User: What surface of the alphaproteobacterial ribonuclease VapC does this antibody Fv cover?

Target: MADRLLLDTCAMIWLSQGEPVADAAMAAIDAVEAAGEPISLSVMSAWELGLLVATGRIASTKPPLRWFQDFVAAADVTVEAVTADILIASSCLPAPVHGDPMDRILIATAREHDLTIVTRDRAILAYGEAGHVRTLAC

Starting design: VH: QVQLVQSGAEVKKPGASVKVSCKASGYIGAFDTIHWVRQAPGQGLEWMGYIRFRSGKTKYNEKFKGKATMTSDTSASTAYMELSSLRSDDTAVYYCARKNLAVGFALAYWGQGTTVTVSS VL: DIVMTQSPSTLSASVGDRVTITCKASQSISDWLAWYQQKPGKAPKLLISDATTLQSGVPSRFSGSGSGTEFTLTISSLQPDDFATYFCQQYYSKPYTFGQGTKLEIK

Model: It covers a mostly helical surface, including a hydrophobic patch (Leu15, Ile29, Ile39, Phe71, Ala75), the acidic Asp30, Glu33 and Asp76, and the basic Arg66. All structures and binding effects here are computed, not measured. Antibody residues are marked VH or VL, the rest are the target's, and numbering is sequential along each chain.

User: What does VH glycine 29 to lysine do?

Model: The glycine grazes Met26. Predicted affinity is about the same, so the starting design remains the current lead. The lysine meets Gly18 and VH Arg52 gains a salt bridge to Asp76, perhaps offsetting VH Tyr27's lost contact with Gly18 and Glu19.

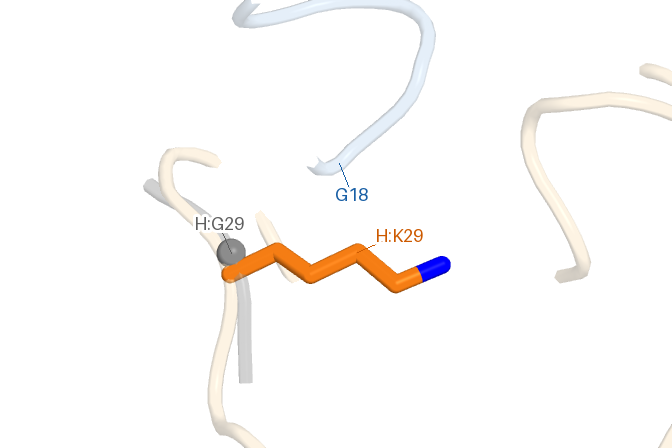
VH glycine 29 to lysine beside Gly18, with the old side chain gray, the new orange and the target blue. Each close-up shows one of several predicted models, with close polar atoms joined by dashes; some don't hold up in repeat predictions, and the text doesn't count them.

User: And VH alanine 30 to serine?

Model: The alanine rests on Met26 and Ile29. This variant is predicted to bind about as tightly and is set aside. Serine keeps only Ile29, while VH Arg52 pairs with Asp76, possibly an even trade.

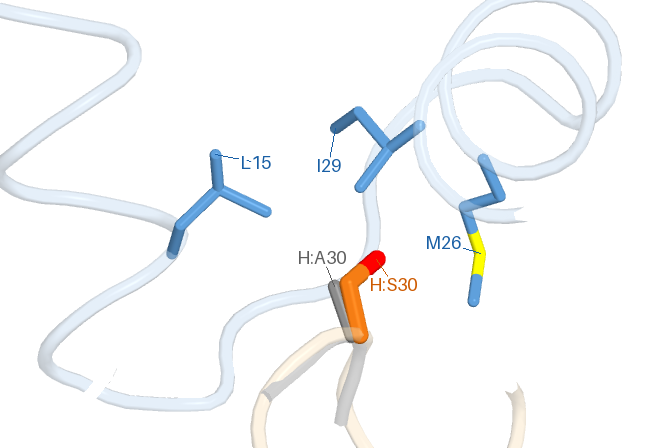
VH alanine 30 to serine, near Leu15, Met26 and Ile29.

User: What about VH tyrosine 27 to arginine?

Model: The tyrosine lies along the loop at Gly18, Glu19 and Pro20. Predicted affinity holds steady, and the current lead stands. Arginine touches only Pro20, suggesting that the other contacts contribute little.

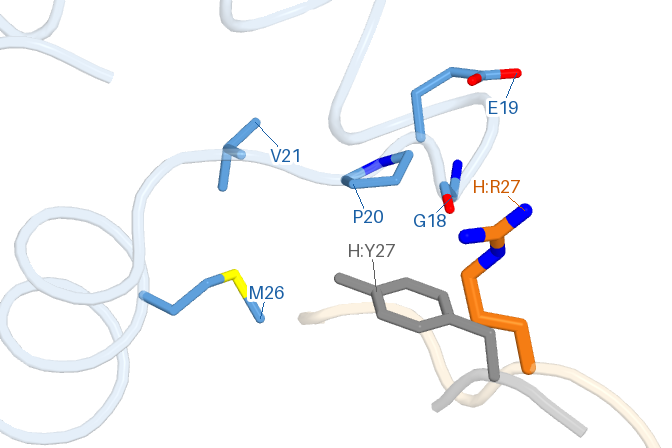
VH tyrosine 27 to arginine, beside Gly18, Glu19 and Pro20.

User: Suppose VH phenylalanine 31 to alanine comes with VH serine 55 to arginine?

Model: The phenylalanine sits in the hydrophobic patch, and the serine touches Glu33. Predicted affinity is far lower, so neither replacement stays. No reliable binding arrangement emerges. Losing the ring is a likely cause, though this step cannot separate the two changes.

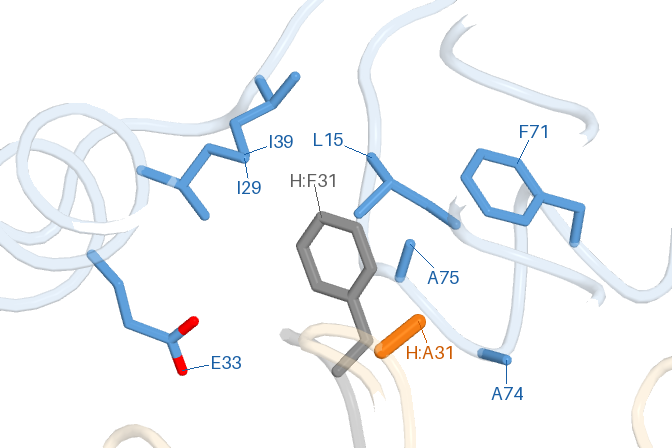
VH phenylalanine 31 to alanine, among Leu15, Ile29, Ile39 and Phe71.

User: And VH phenylalanine 31 to valine alone?

Model: This removes the same ring from the same patch. The variant is predicted to bind far more weakly and is dropped. Its placement on the target is uncertain. Valine is hydrophobic too, but probably too short to span the patch.

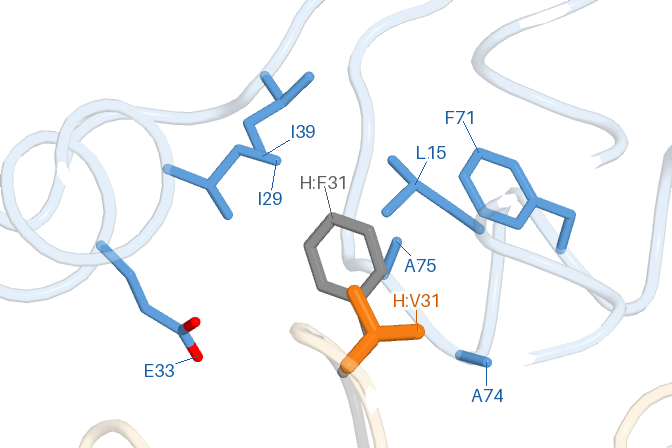
VH phenylalanine 31 to valine, facing Leu15, Ile29, Ile39 and Phe71.

User: What happens with VH threonine 33 to aspartate?

Model: The threonine has no stable contact with the target. Predicted affinity is higher, and this becomes the current lead. Aspartate makes no lasting contact either, although VH Leu101 now reaches Ala74. The effect may be indirect, as the contacts do not clearly explain it.

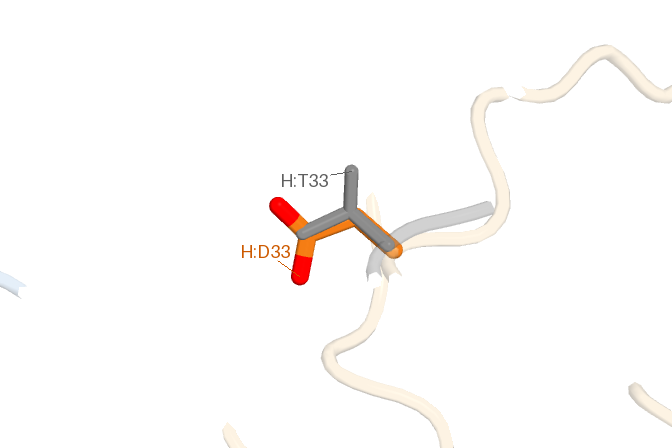
VH threonine 33 to aspartate, with no target residue close enough to show.

User: How about VH glycine 29 to glutamine with VH arginine 52 to tryptophan?

Model: The glycine brushes Met26, while the arginine forms a salt bridge with Glu33 and a hydrogen bond to the Ala74 backbone. The pair is predicted to bind more weakly than the current lead and is discarded.

Glutamine meets Leu15 and Gly18 and hydrogen-bonds to the backbone of Glu19, which VH Tyr27 stops touching. Tryptophan lies against Glu33, Ala75 and Asp76. The added packing may not repay the loss of arginine's polar bonds, but either replacement could be responsible.

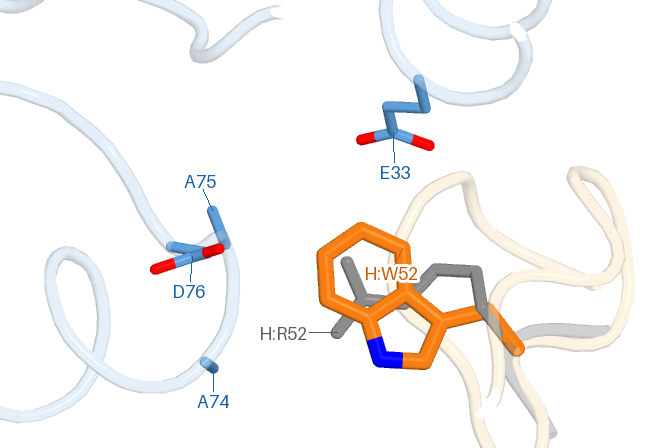
VH arginine 52 to tryptophan, near Glu33, Ala74, Ala75 and Asp76.

User: What of VH phenylalanine 31 to proline with VH serine 55 to aspartate?

Model: The ring occupies the hydrophobic patch, and the serine now only skims Asp30 and Glu33. Predicted affinity is much lower, so the current lead stays. The complex cannot be modelled with confidence. Proline may leave the patch uncovered and bend the loop, while aspartate may repel the nearby acids.

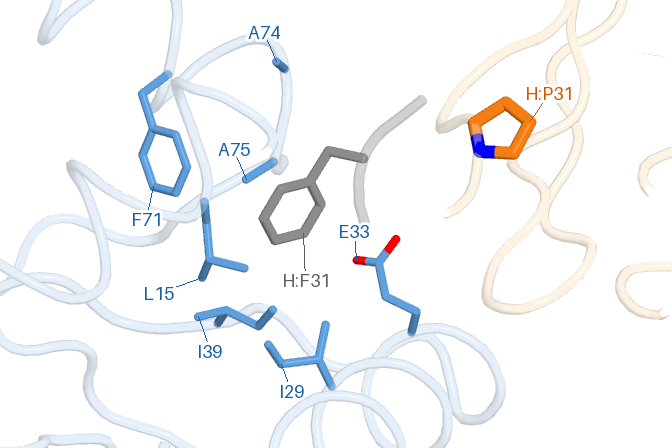
VH phenylalanine 31 to proline, overlaid on the earlier design's pose beside Leu15, Ile29 and Phe71.

User: And VH tyrosine 27 to leucine?

Model: The tyrosine still contacts Gly18, Glu19 and Pro20. Predicted binding is essentially unchanged, so tyrosine remains. Leucine, like arginine, keeps just Pro20, which suggests a tolerant position.

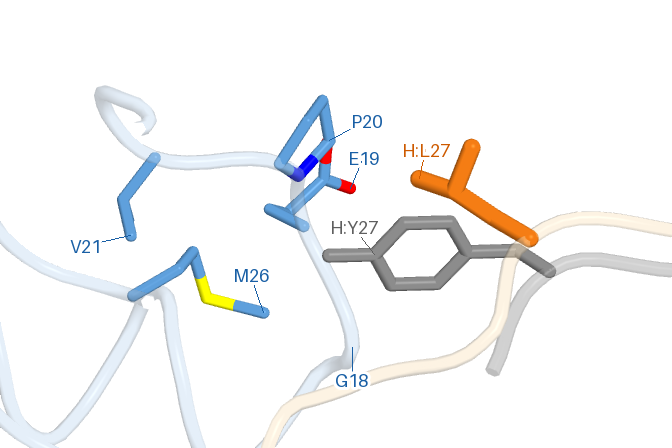
VH tyrosine 27 to leucine, alongside Gly18, Glu19 and Pro20.

User: What does VH valine 103 to arginine do?

Model: The valine lightly touches Lys62. Predicted affinity is similar, and the replacement is not kept. Arginine also just grazes Lys62, while VH Ala30 picks up Ile29. Neither side chain at VH position 103 seems engaged enough to matter.

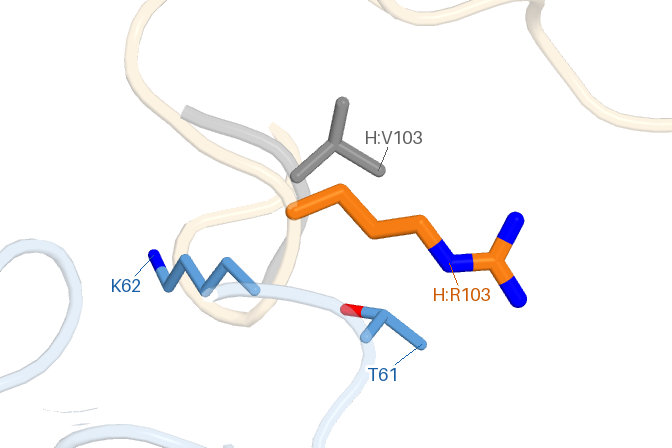
VH valine 103 to arginine, near Thr61 and Lys62.

User: How does VH arginine 52 to leucine fare?

Model: The arginine bonds with Glu33 and the Ala74 backbone. With leucine, the design is predicted to bind more weakly, so arginine stays. Leucine hardly reaches Glu33, and VH Tyr27 loses Glu19. As with tryptophan, the missing charge and hydrogen bond are the likely cost.

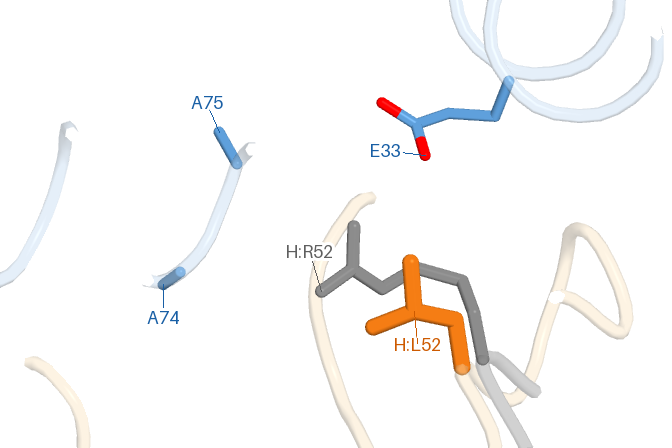
VH arginine 52 to leucine, beside Glu33, Ala74 and Ala75.

User: What about VH alanine 30 to serine in the current lead?

Model: Here the alanine leans on Met26. Predicted affinity again changes little, and alanine is retained. Serine only brushes Leu15, Met26, Ile29 and Asp30, while the VH Val103 backbone gains a hydrogen bond to Lys62. Either small residue apparently fits.

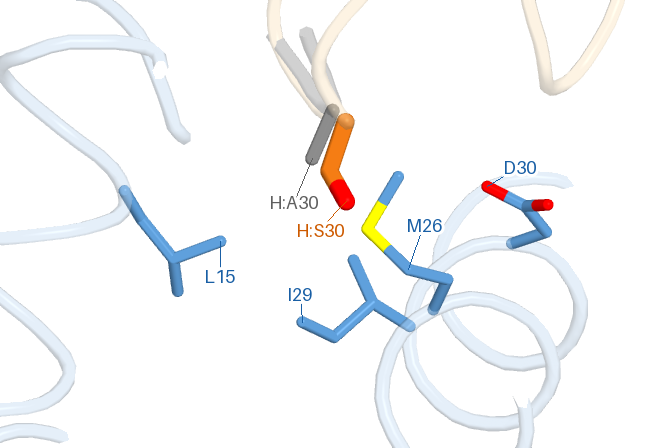
VH alanine 30 to serine, among Leu15, Met26, Ile29 and Asp30.

User: And VH tyrosine 27 to phenylalanine with VH glycine 104 to alanine?

Model: The tyrosine covers Gly18, Glu19 and Pro20, and the glycine has marginal contact with Lys62 and Asp70. This design is predicted to bind more tightly, so both replacements enter the current lead.

Phenylalanine keeps Gly18 and Pro20, and alanine's contacts remain marginal. VL Trp32 gains Gln69 and Ala73, while VH Leu101 loses Ser16. Alanine might stiffen its loop, but this step cannot credit either replacement alone.

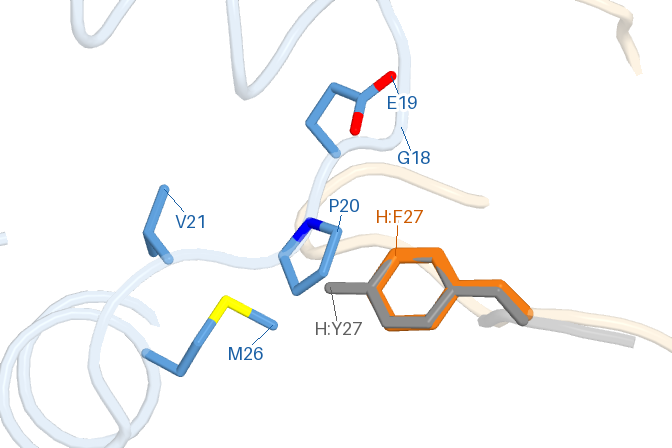
VH tyrosine 27 to phenylalanine, near Gly18, Glu19 and Pro20.

User: What about VL tryptophan 32 to tyrosine with VL aspartate 50 to methionine?

Model: The tryptophan rests on Gln69 and Ala73. The aspartate forms a salt bridge with Arg66, though it sits near the similarly charged Asp70. Predicted affinity is lower, and both replacements are dropped. Each new side chain touches Arg66, but the salt bridge and tryptophan's contacts are gone, and VH Leu101 loses Asp70. Together these losses probably outweigh any relief from repulsion.

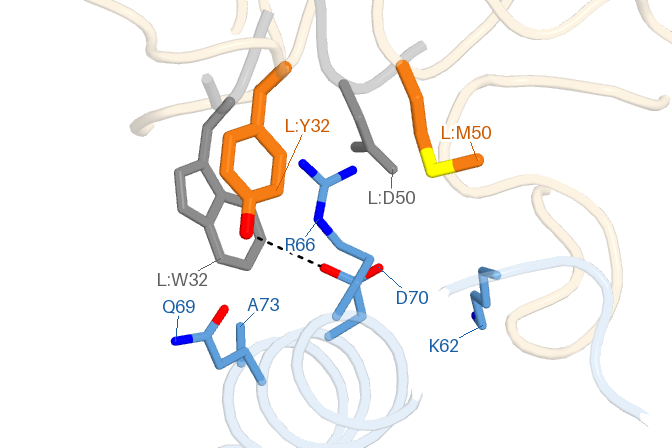
VL tryptophan 32 to tyrosine and VL aspartate 50 to methionine, near Arg66, Gln69, Asp70 and Ala73.

User: What happens with VH phenylalanine 105 to leucine?

Model: The ring lies against Asp70, Ala73 and Ala74. Predicted affinity is higher with leucine, making this the current lead. Leucine retains only Asp70, while VH Leu101 regains Ser16. A smaller side chain may let the loop settle better, though the contacts leave the reason unclear.

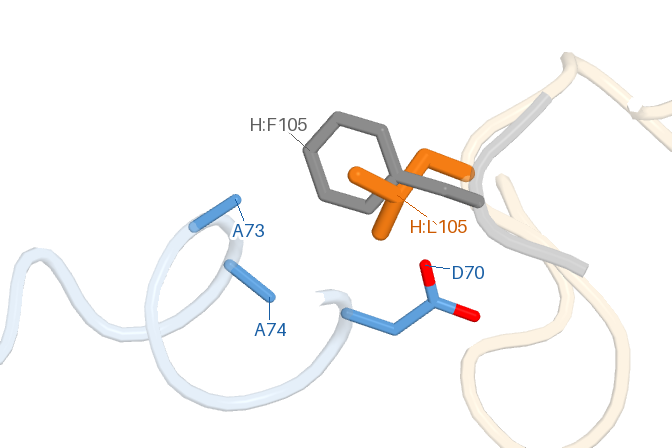
VH phenylalanine 105 to leucine, beside Asp70, Ala73 and Ala74.

User: And VH leucine 101 to asparagine?

Model: The leucine nestles against Ser16, Asp70 and Ala74, and its backbone hydrogen-bonds to Lys62. The variant is predicted to bind more weakly, so leucine stays. Asparagine holds no steady contact, VH Phe27 loses Pro20, and VH Leu105 loses Asp70. VH Val103 takes up Ser16 and Asp70, and VH Arg52 bonds to the Ala75 backbone, but this apparently cannot replace leucine's nonpolar packing.

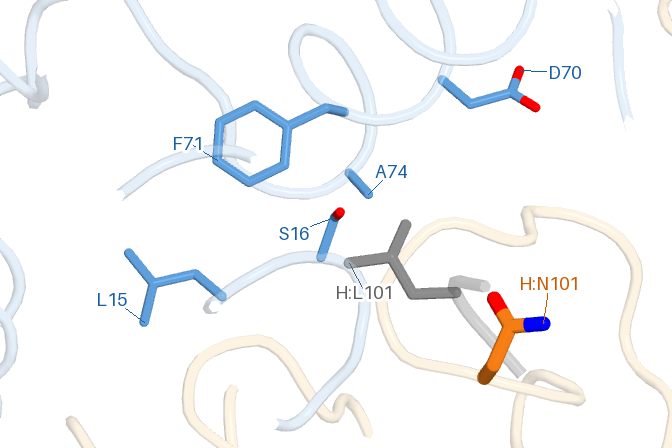
VH leucine 101 to asparagine, near Ser16, Asp70 and Ala74.

User: Which design ranks best overall?

Model: The best carries VH tyrosine 27 to phenylalanine, VH threonine 33 to aspartate, VH glycine 104 to alanine and VH phenylalanine 105 to leucine. It is predicted to bind far more tightly than the starting design.

Its sequence: VH: QVQLVQSGAEVKKPGASVKVSCKASGFIGAFDDIHWVRQAPGQGLEWMGYIRFRSGKTKYNEKFKGKATMTSDTSASTAYMELSSLRSDDTAVYYCARKNLAVALALAYWGQGTTVTVSS VL: DIVMTQSPSTLSASVGDRVTITCKASQSISDWLAWYQQKPGKAPKLLISDATTLQSGVPSRFSGSGSGTEFTLTISSLQPDDFATYFCQQYYSKPYTFGQGTKLEIK

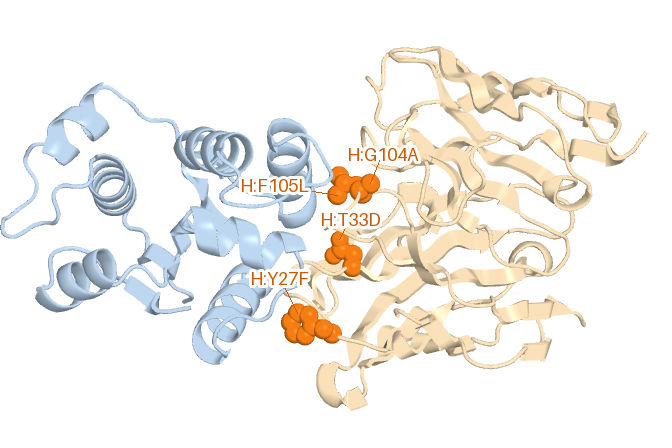
The whole complex, with the target pale blue, the binder pale orange and the changed side chains as orange spheres.

User: What does this target want from a binder?

Model: The predictions favor a large aromatic side chain at VH 31 for the hydrophobic patch, arginine at VH 52 for Glu33 and the Ala74 backbone, and leucine at VH 101. They also favor keeping VL Trp32 and VL Asp50 around Arg66, although these are only changed together. VH Arg54, VH Lys57 and VL Asp31 supply further modelled salt bridges whose importance is untested.

Around this core, the predictions prefer VH Asp33, VH Leu105, and VH Phe27 paired with VH Ala104. VH positions 27, 29, 30 and 103 tolerate the single replacements tried. The changes to avoid are uncharged residues at VH 52, a polar one such as asparagine at VH 101 and, above all, a smaller side chain at VH 31.